# Mutating a nanobody against a CENP-V/GFA domain-containing protein

The target is a eukaryotic CENP-V/GFA domain-containing protein.

Target sequence: MTTSIPDTPTFIPPNNSLTHDGWSNEDEATATCFCGKVQIVFPLKSPGLANTFLCNCTDCRKVTASMFATNFTTRDSHTRFSRGEDHLTLFVQDQTTTTGKNMINGFCKTCGTLMYRKSEGFEGMKFLRVGTVDDFKLHDTVLKPQHEQFVGCRVGWWSGVDDAKKYEKMME

Starting nanobody, numbered sequentially like the target: EVQLVESGGGLVQAGGSLRLSCVASGIDIEDAVIAWYRQPPGNERDWVATINVDGTSYADSVKGRFTVSRDNAKNTLYLQMNSLEPEDTATYYCWDFWNFIWGQGTLVTVSS

Folding the sequences together gives this model.
């Protein structure tokens, strides 16, 4: 298994997967599945990092097995697998997306961690999952959701994300 | 501040053509991911097309009739609509995926 830790990492987060080799610096960070077999290196800056958002829709609840999904969008040209791209199982869905095109869900086939979603209506990008990001400080800072989607689907015991722009649907 | 302004809508006979413009400010259209949506009267917004650096995608209902292009010097997106049908009647919006920003929309009416 090949590690992609850079020669001069700014931060190596403690115990955030079974392999313990996640990292971040000023430009990039890692997202690792629970068992450590799949790791993605993603950008922390524009134009590679596009947006951050939380989705309350029922598809997101089902696919994450949680009451909402927390996501961020990255450009494929600025995103790479340091390992385990061939260790993903893909779940393809249609008919529930705003574009009518397939949504592809990439799971680690060993531990089931959802590593990304990808829309065929919006090629060249991935929707990564905030919870897979190894540097937990980024969860509260760079990756804090700035947009909250499907607020009408939000579970009744939770009031949503403070300061996020609210949407009844994906973008309105 | 990011802004998108659509124009070029109007009344057109079935079978005709229109070209819509989406002028951007506050972002560089060359690097942006912009989508065209349309809202038929009394209905939800429907996805029409997306353009980004890696290419374009189209809804099945418009494929072969609509083309998205851009003019980076004018920071403008275009939607060329050919072989228009009454079902294409809608307010057309452009949407910036990066910032979740809509334009104000431009109305297209296709008469039979």
């Amino acid at each position: 298994m090949t590690t992609s830790i850079p020669d001069t990492p700014t931060f190596i987060p403690p115990n955030n997967s079974l392999t313990h080799d996640g990292w971040s610096n000023e430009d990039e960070a890692t997202a690792t599945c629970f068992c450590g077999k799949v790791q993605i290196v993603f950008p922390l800056k524009s134009p590679g990092l596009a947006n951050t958002f939380l989705c309350n829709c029922t598809d997101c609840r089902k696919v994450t097995a949680s009451m909402f999904a927390t996501n961020f969008t990255t450009r494929d040209s600025h995103t790479r697998f340091s390992r385990g791209e061939d260790h993903l199982t893909l779940f393809v869905q249609d008919q529930t997306t705003t574009t009518g095109k397939n949504m592809i869900n990439g799971f680690c086939k060993t531990c089931g961690t959802l590593m990304y979603r990808k829309s065929e209506g919006f090629e060249g990008m991935k929707f990564l999952r905030v919870g897979t990001v190894d540097d937990f400080k980024l969860h509260d800072t760079v990756l804090k959701p700035q947009h909250e989607q499907f607020v009408g689907c939000r579970v009744g015991w939770w009031s949503g994300v403070d300061d996020a722009k609210k949407y009844e649907k994906m973008m309105e | 501040e990011v802004q998108l302004v659509e124009s070029g809508g109007g009344l057109v006979q079935a079978g005709g053509s229109l070209r819509l413009s989406c002028v951007a400010s506050g972002i560089d259209i060359e690097d942006a991911v912009i989508a065209w949506y349309r809202q038929p009267p009394g209905n939800e917004r429907d996805w029409v097309a997306t353009i980004n650096v890696d290419g374009t995608s189209y809804a099945d209902s418009v494929k072969g009739r609509f083309t998205v292009s851009r003019d980076n010097a004018k920071n403008t997106l275009y939607l060329q609509m050919n072989s228009l049908e009454p079902e294409d009647t809608a307010t057309y919006y452009c949407w910036d995926f990066w910032n979740f920003i809509w334009g104000q929309g431009t109305l297209v009416t296709v008469s039979s």

All structures and outcomes here are computed predictions, and none has been measured in the laboratory.

## CDR1 and CDR3 around the target's Met125

The first mutant puts isoleucine in place of Val33 and asparagine in place of Trp98. Val33 lies against the target's Phe122 and Met125, and Trp98 against its Ala50, Arg75 and Met125. The mutant outperforms the starting nanobody in silico and becomes the running best. Ile33 keeps the Met125 contact, while Asn98 only grazes the target's Ala50, Asn51 and His147. The bulky tryptophan therefore seems dispensable, although the gain cannot be assigned to either mutation.

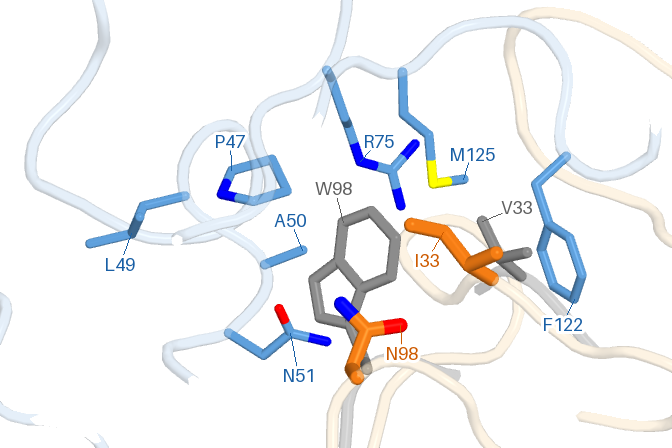
Isoleucine in place of Val33 and asparagine in place of Trp98 near the target's Ala50, Arg75 and Met125, with old side chains gray, new ones orange and target residues blue. Dashes in these pictures mark polar contacts in a single prediction; the description keeps to bonds found in a majority of the models.

## CDR2 and CDR3 beside the target's strands

Glutamate in place of Val53, which brushes the target's Arg75, is paired with methionine in place of Phe100, which rests on its Phe53, His147, Gln149 and Tyr167. The modelled interface deteriorates. Glu53 forms a salt bridge with Arg75 and a hydrogen bond to the target's Ser77, but Met100 loses the Phe53 contact. A flexible chain may fill this largely aromatic site less well than a flat ring.

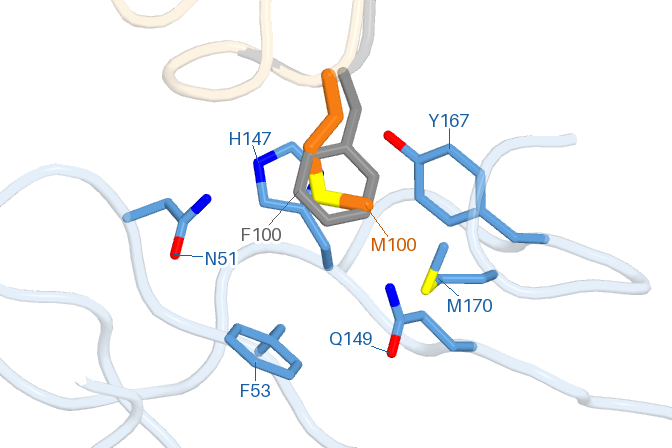
Methionine in place of Phe100, with the target's Phe53, His147, Gln149 and Tyr167.

Serine in place of Asn98 alters a residue that only skims the target's Ala50, Asn51 and His147. The ranking is essentially unchanged, and asparagine stays. Ser98 hydrogen-bonds to the Ala50 backbone without evident benefit, suggesting that either small polar residue serves here.

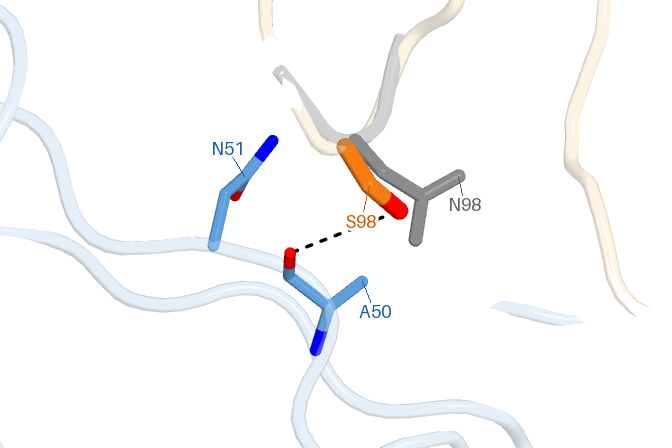
Serine in place of Asn98, with the target's Ala50 and Asn51.

## CDR2 between the target's Arg75 and Gly121

Glutamate in place of Val53, at the edge of the target's Arg75, now accompanies threonine in place of Ser57, which sits against its Gly121. This mutant ranks level with the running best and is not retained. Glu53 again engages Arg75 and Ser77, while Thr57 makes only glancing contact with the target's Glu120, Gly121 and Glu123. The binder's Asp54 loses its own bond to Ser77 and its contact with the target's Gly124, which may offset the new salt bridge.

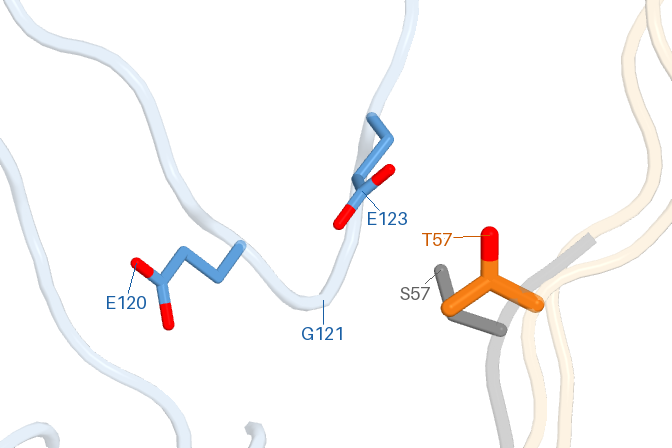
Threonine in place of Ser57, with the target's Glu120, Gly121 and Glu123.

## The aromatic residues of CDR3

The next mutant carries tyrosine in place of Trp95 and histidine in place of Phe100. Trp95 contacts the target's Phe122 and Met171, and Phe100 its Phe53, His147, Gln149 and Tyr167. It ranks far worse. The complex cannot be modelled reliably, so the new contacts are unknown. Both replacements are smaller and more polar, and either might leave a hydrophobic surface poorly covered.

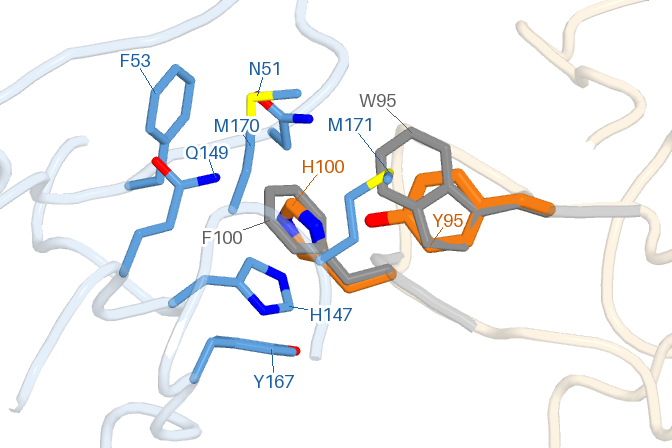
Tyrosine in place of Trp95 and histidine in place of Phe100, overlaid on the running best's pose with the target's Phe53, His147, Tyr167 and Met171.

## Along the target's Glu120 to Gly124 loop

Isoleucine in place of Gly55, which has no consistent target contact, is combined with threonine in place of Ser57, the neighbor of the target's Gly121. The modelled interface improves, and both mutations enter the running best. Ile55 and Thr57 lie against the target's Glu123, and Thr57 hydrogen-bonds to the Gly121 backbone. The binder's Asn52 also gains bonds to the target's Arg75 and Gly124 backbone. Isoleucine plausibly adds packing that glycine cannot provide, though it is not tested alone.

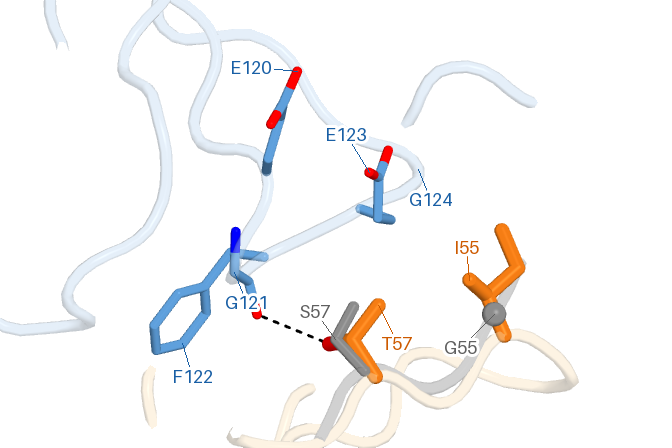
Isoleucine in place of Gly55 and threonine in place of Ser57, with the target's loop from Glu120 to Gly124.

Leucine in place of Ile33 comes with tyrosine in place of Ile55. Ile33 now touches the target's Arg75 and Met125, and Ile55 its Glu123. The mutant underperforms by a wide margin in silico. With no dependable binding pose, the cause is uncertain: the shifted branch of leucine or the bulk of tyrosine could each disturb the fit.

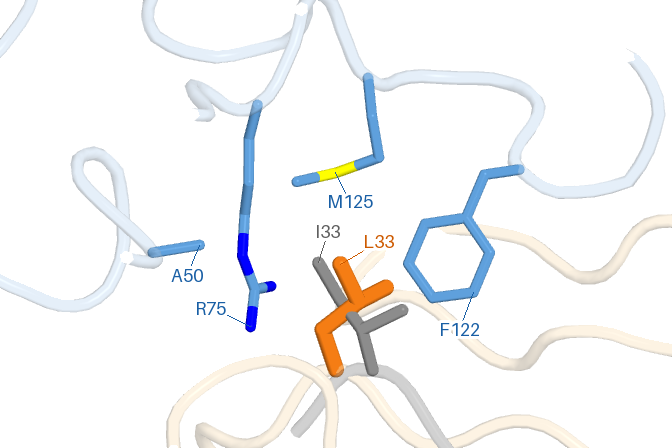
Leucine in place of Ile33, with the target's Ala50, Arg75, Phe122 and Met125.

## The margins of the interface

Glycine in place of Asp31 is tested with phenylalanine in place of Tyr58. Asp31 touches the target's Pro47 and bonds to its Arg75 through the backbone, while Tyr58 lightly contacts its Lys101. The ranking holds steady, and neither mutation is adopted. Gly31 gives up Pro47 but keeps the backbone bond, which needs no side chain, and Phe58 still grazes Lys101. Neither the carboxylate nor the hydroxyl appears essential.

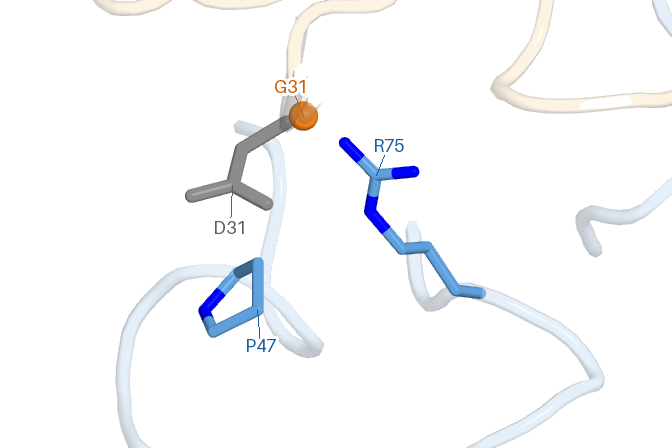
Glycine in place of Asp31, with the target's Pro47 and Arg75.

In CDR3, arginine in place of Asn99 joins alanine in place of Ile101. The original residues make slight contact, Asn99 with the target's His147 and Tyr167, and Ile101 with its Lys165. This pair ranks worse. Arg99 remains just as peripheral and Ala101 has no stable contact, changes too small to explain the result.

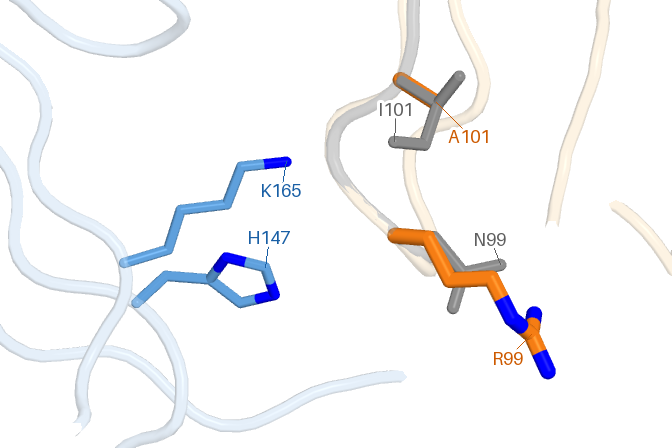
Arginine in place of Asn99 and alanine in place of Ile101, with the target's His147 and Lys165.

Another mutant has valine in place of Ile55, which contacts the target's Glu123, and tyrosine in place of Asn99, at the fringe of its His147 and Tyr167. The modelled interface deteriorates. Val55 still meets Glu123, and Tyr99 adds only a faint touch on the target's Lys165. The contacts offer no clear cause, although both mutants with a larger residue at position 99 fare worse.

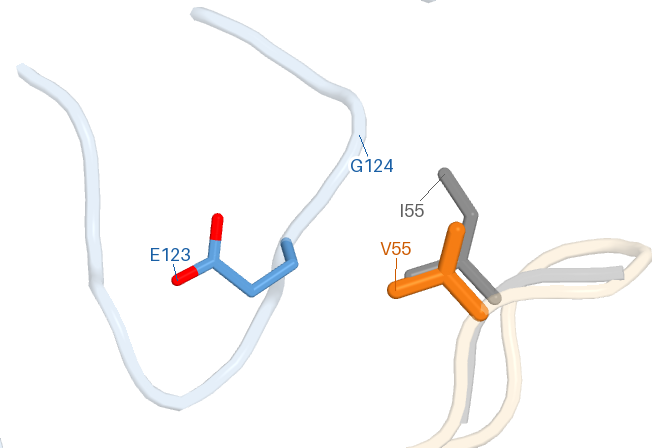
Valine in place of Ile55, with the target's Glu123 and Gly124.

## The target's His147 and Tyr167 surface

Leucine in place of Ile34, which makes no lasting target contact, accompanies isoleucine in place of Phe100, which covers the target's His147, Gln149 and Tyr167. The mutant ranks far below the running best. Leu34 stays out of the interface, Ile100 loses Gln149, and the binder's Ile33, Asn52 and Phe97 also shed contacts. As with methionine and histidine, the result suggests a preference for phenylalanine at position 100, but Leu34 could also be shifting the nanobody's loops from within.

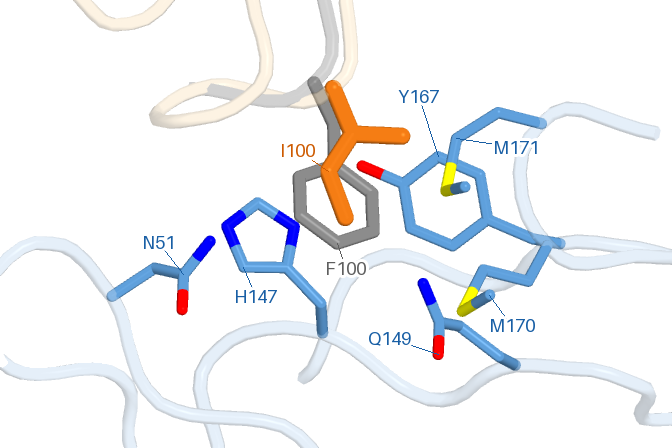
Isoleucine in place of Phe100, with the target's His147, Gln149 and Tyr167.

## CDR2 at the target's Arg75 and Ser77

Glutamate in place of Val53, still only brushing the target's Arg75, is now the sole mutation. It outperforms the running best in silico and is carried forward. Glu53 lies along Arg75, forms a salt bridge with it and hydrogen-bonds to the target's Ser77, while the binder's Asn52 releases Arg75. Charge complementarity probably accounts for the gain. Earlier, the accompanying mutations may have masked it, or it may depend on the altered CDR2, where Asp54 no longer has a Ser77 bond to lose.

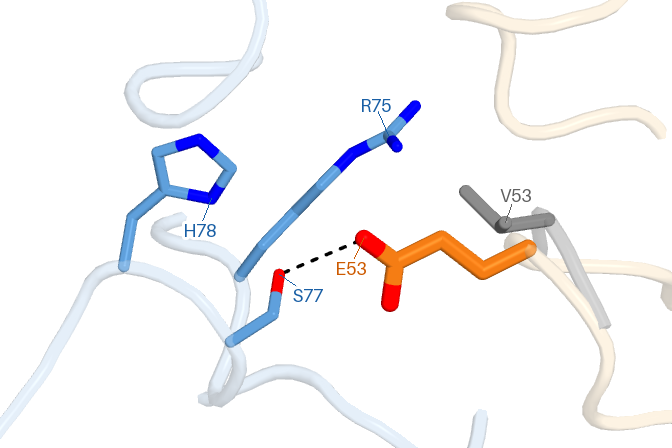
Glutamate in place of Val53, with the target's Arg75, Ser77 and His78.

Methionine in place of Glu53, the partner of the target's Arg75 and Ser77, is paired with phenylalanine in place of Ile55, which rests on its Glu123. The modelled interface deteriorates sharply. Met53 touches the target's Pro47 and Arg75 but forms neither the salt bridge nor the hydrogen bond, and Phe55 spreads over Glu123 and Gly124. The lost polar interactions likely matter, and the ring may too, since both mutants with an aromatic residue at position 55 rank far worse.

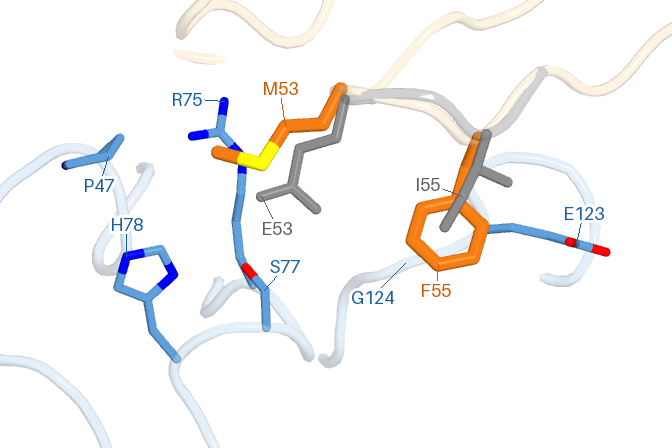
Methionine in place of Glu53 and phenylalanine in place of Ile55, with the target's Pro47, Arg75, Ser77, Glu123 and Gly124.

## Around the target's Phe122

Proline in place of Phe97 changes a residue nestled among the target's Asn51, Thr73, Phe122, Met125 and Phe127. This single mutation ranks far worse. Pro97 preserves the backbone hydrogen bond to Asn51 but packs only against Phe122. Its small ring presumably leaves the mostly hydrophobic pocket unfilled, and it may also constrain CDR3.

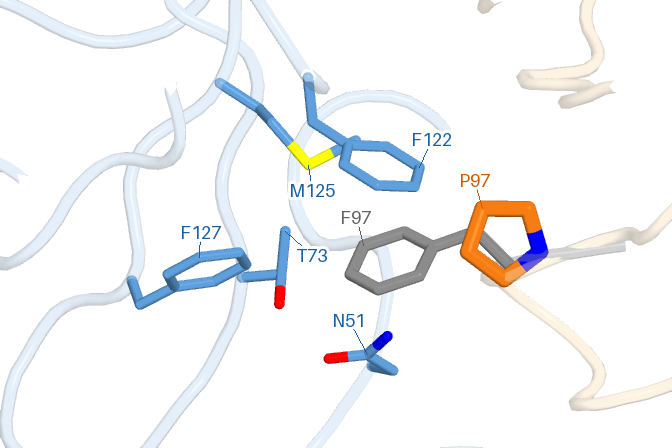
Proline in place of Phe97, with the target's Asn51, Thr73, Phe122, Met125 and Phe127.

Aspartate in place of Thr50 affects a residue that touches the target's Phe122 and hydrogen-bonds to its Gly121 backbone. The mutant underperforms in silico. Asp50 bonds to the Phe122 backbone instead, and the binder's Thr57 also loses its Gly121 bond. A charge beside this hydrophobic ring is probably costly to bury and appears to disrupt the bonding to the loop.

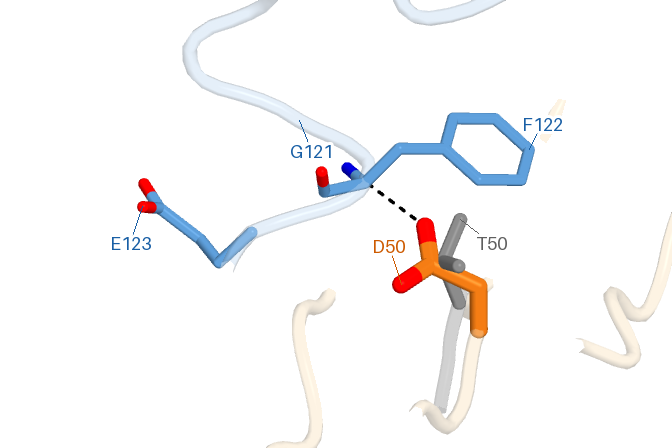
Aspartate in place of Thr50, with the target's Gly121, Phe122 and Glu123.

Serine in place of Ala32, which grazes the target's Arg75, is combined with serine in place of Thr57, which bonds to its Gly121 backbone and touches Glu123. The ranking scarcely moves, and the running best stands. Ser32 gains a backbone bond to Arg75, while Ser57 simply rests against Gly121. Unless these effects cancel, threonine is not essential, which hints that Ile55 supplied more of their earlier joint gain.

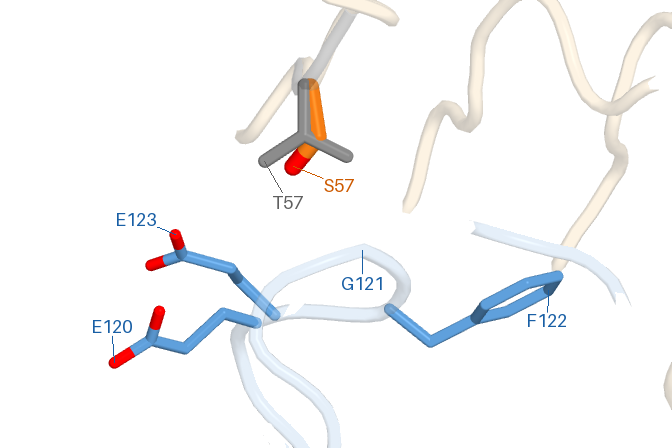
Serine in place of Thr57, with the target's Glu120, Gly121, Phe122 and Glu123.

## The resulting complex

The best design overall carries Ile33, Glu53, Ile55, Thr57 and Asn98. It ranks far better than the starting nanobody, and its interface is predicted with confidence.

Final sequence: EVQLVESGGGLVQAGGSLRLSCVASGIDIEDAIIAWYRQPPGNERDWVATINEDITTYADSVKGRFTVSRDNAKNTLYLQMNSLEPEDTATYYCWDFNNFIWGQGTLVTVSS

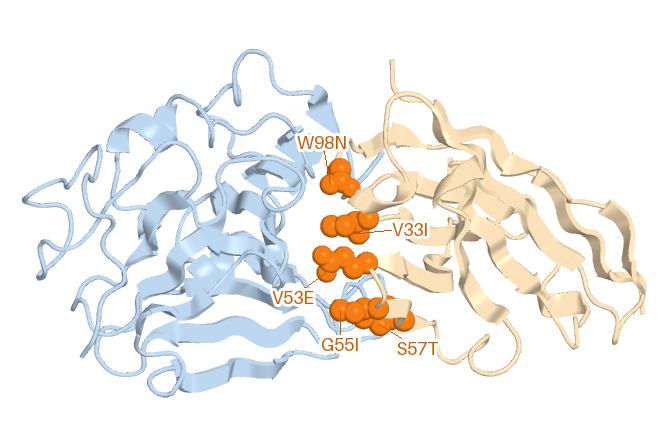
The whole final complex, with the target pale blue, the binder pale orange and side chains that differ from the start as orange spheres.

## What the target asks of a binder

The predictions favor large hydrophobic rings in CDR3. The strongest evidence is for Phe97, in the pocket lined by the target's Phe122, Met125 and Phe127. Paired mutations also support keeping Phe100 on the target's His147, Gln149 and Tyr167 and, less certainly, Trp95 on its Phe122 and Met171. The unmutated framework adds modelled support: the binder's Tyr37 and Trp102 contact the target's Met171, Trp47 lies against its Gly121 and Phe122, and Glu44 and Asp60 pair with its Lys169 and Lys101, respectively.

In CDR2, the predictions favor glutamate at position 53, facing the target's Arg75 and Ser77, and neutral threonine at position 50, bonded to its Gly121 backbone. Isoleucine is the best-supported choice at binder positions 33 and 55, although neither is tested alone. Small polar residues suit positions 57 and 98, and positions 31, 32 and 58 tolerate the changes tried.

The predictions argue against proline at binder position 97 and aspartate at 50. More tentatively, they disfavor replacing Phe100, aromatic rings at 55, leucine at 33 or 34, and large side chains at 99.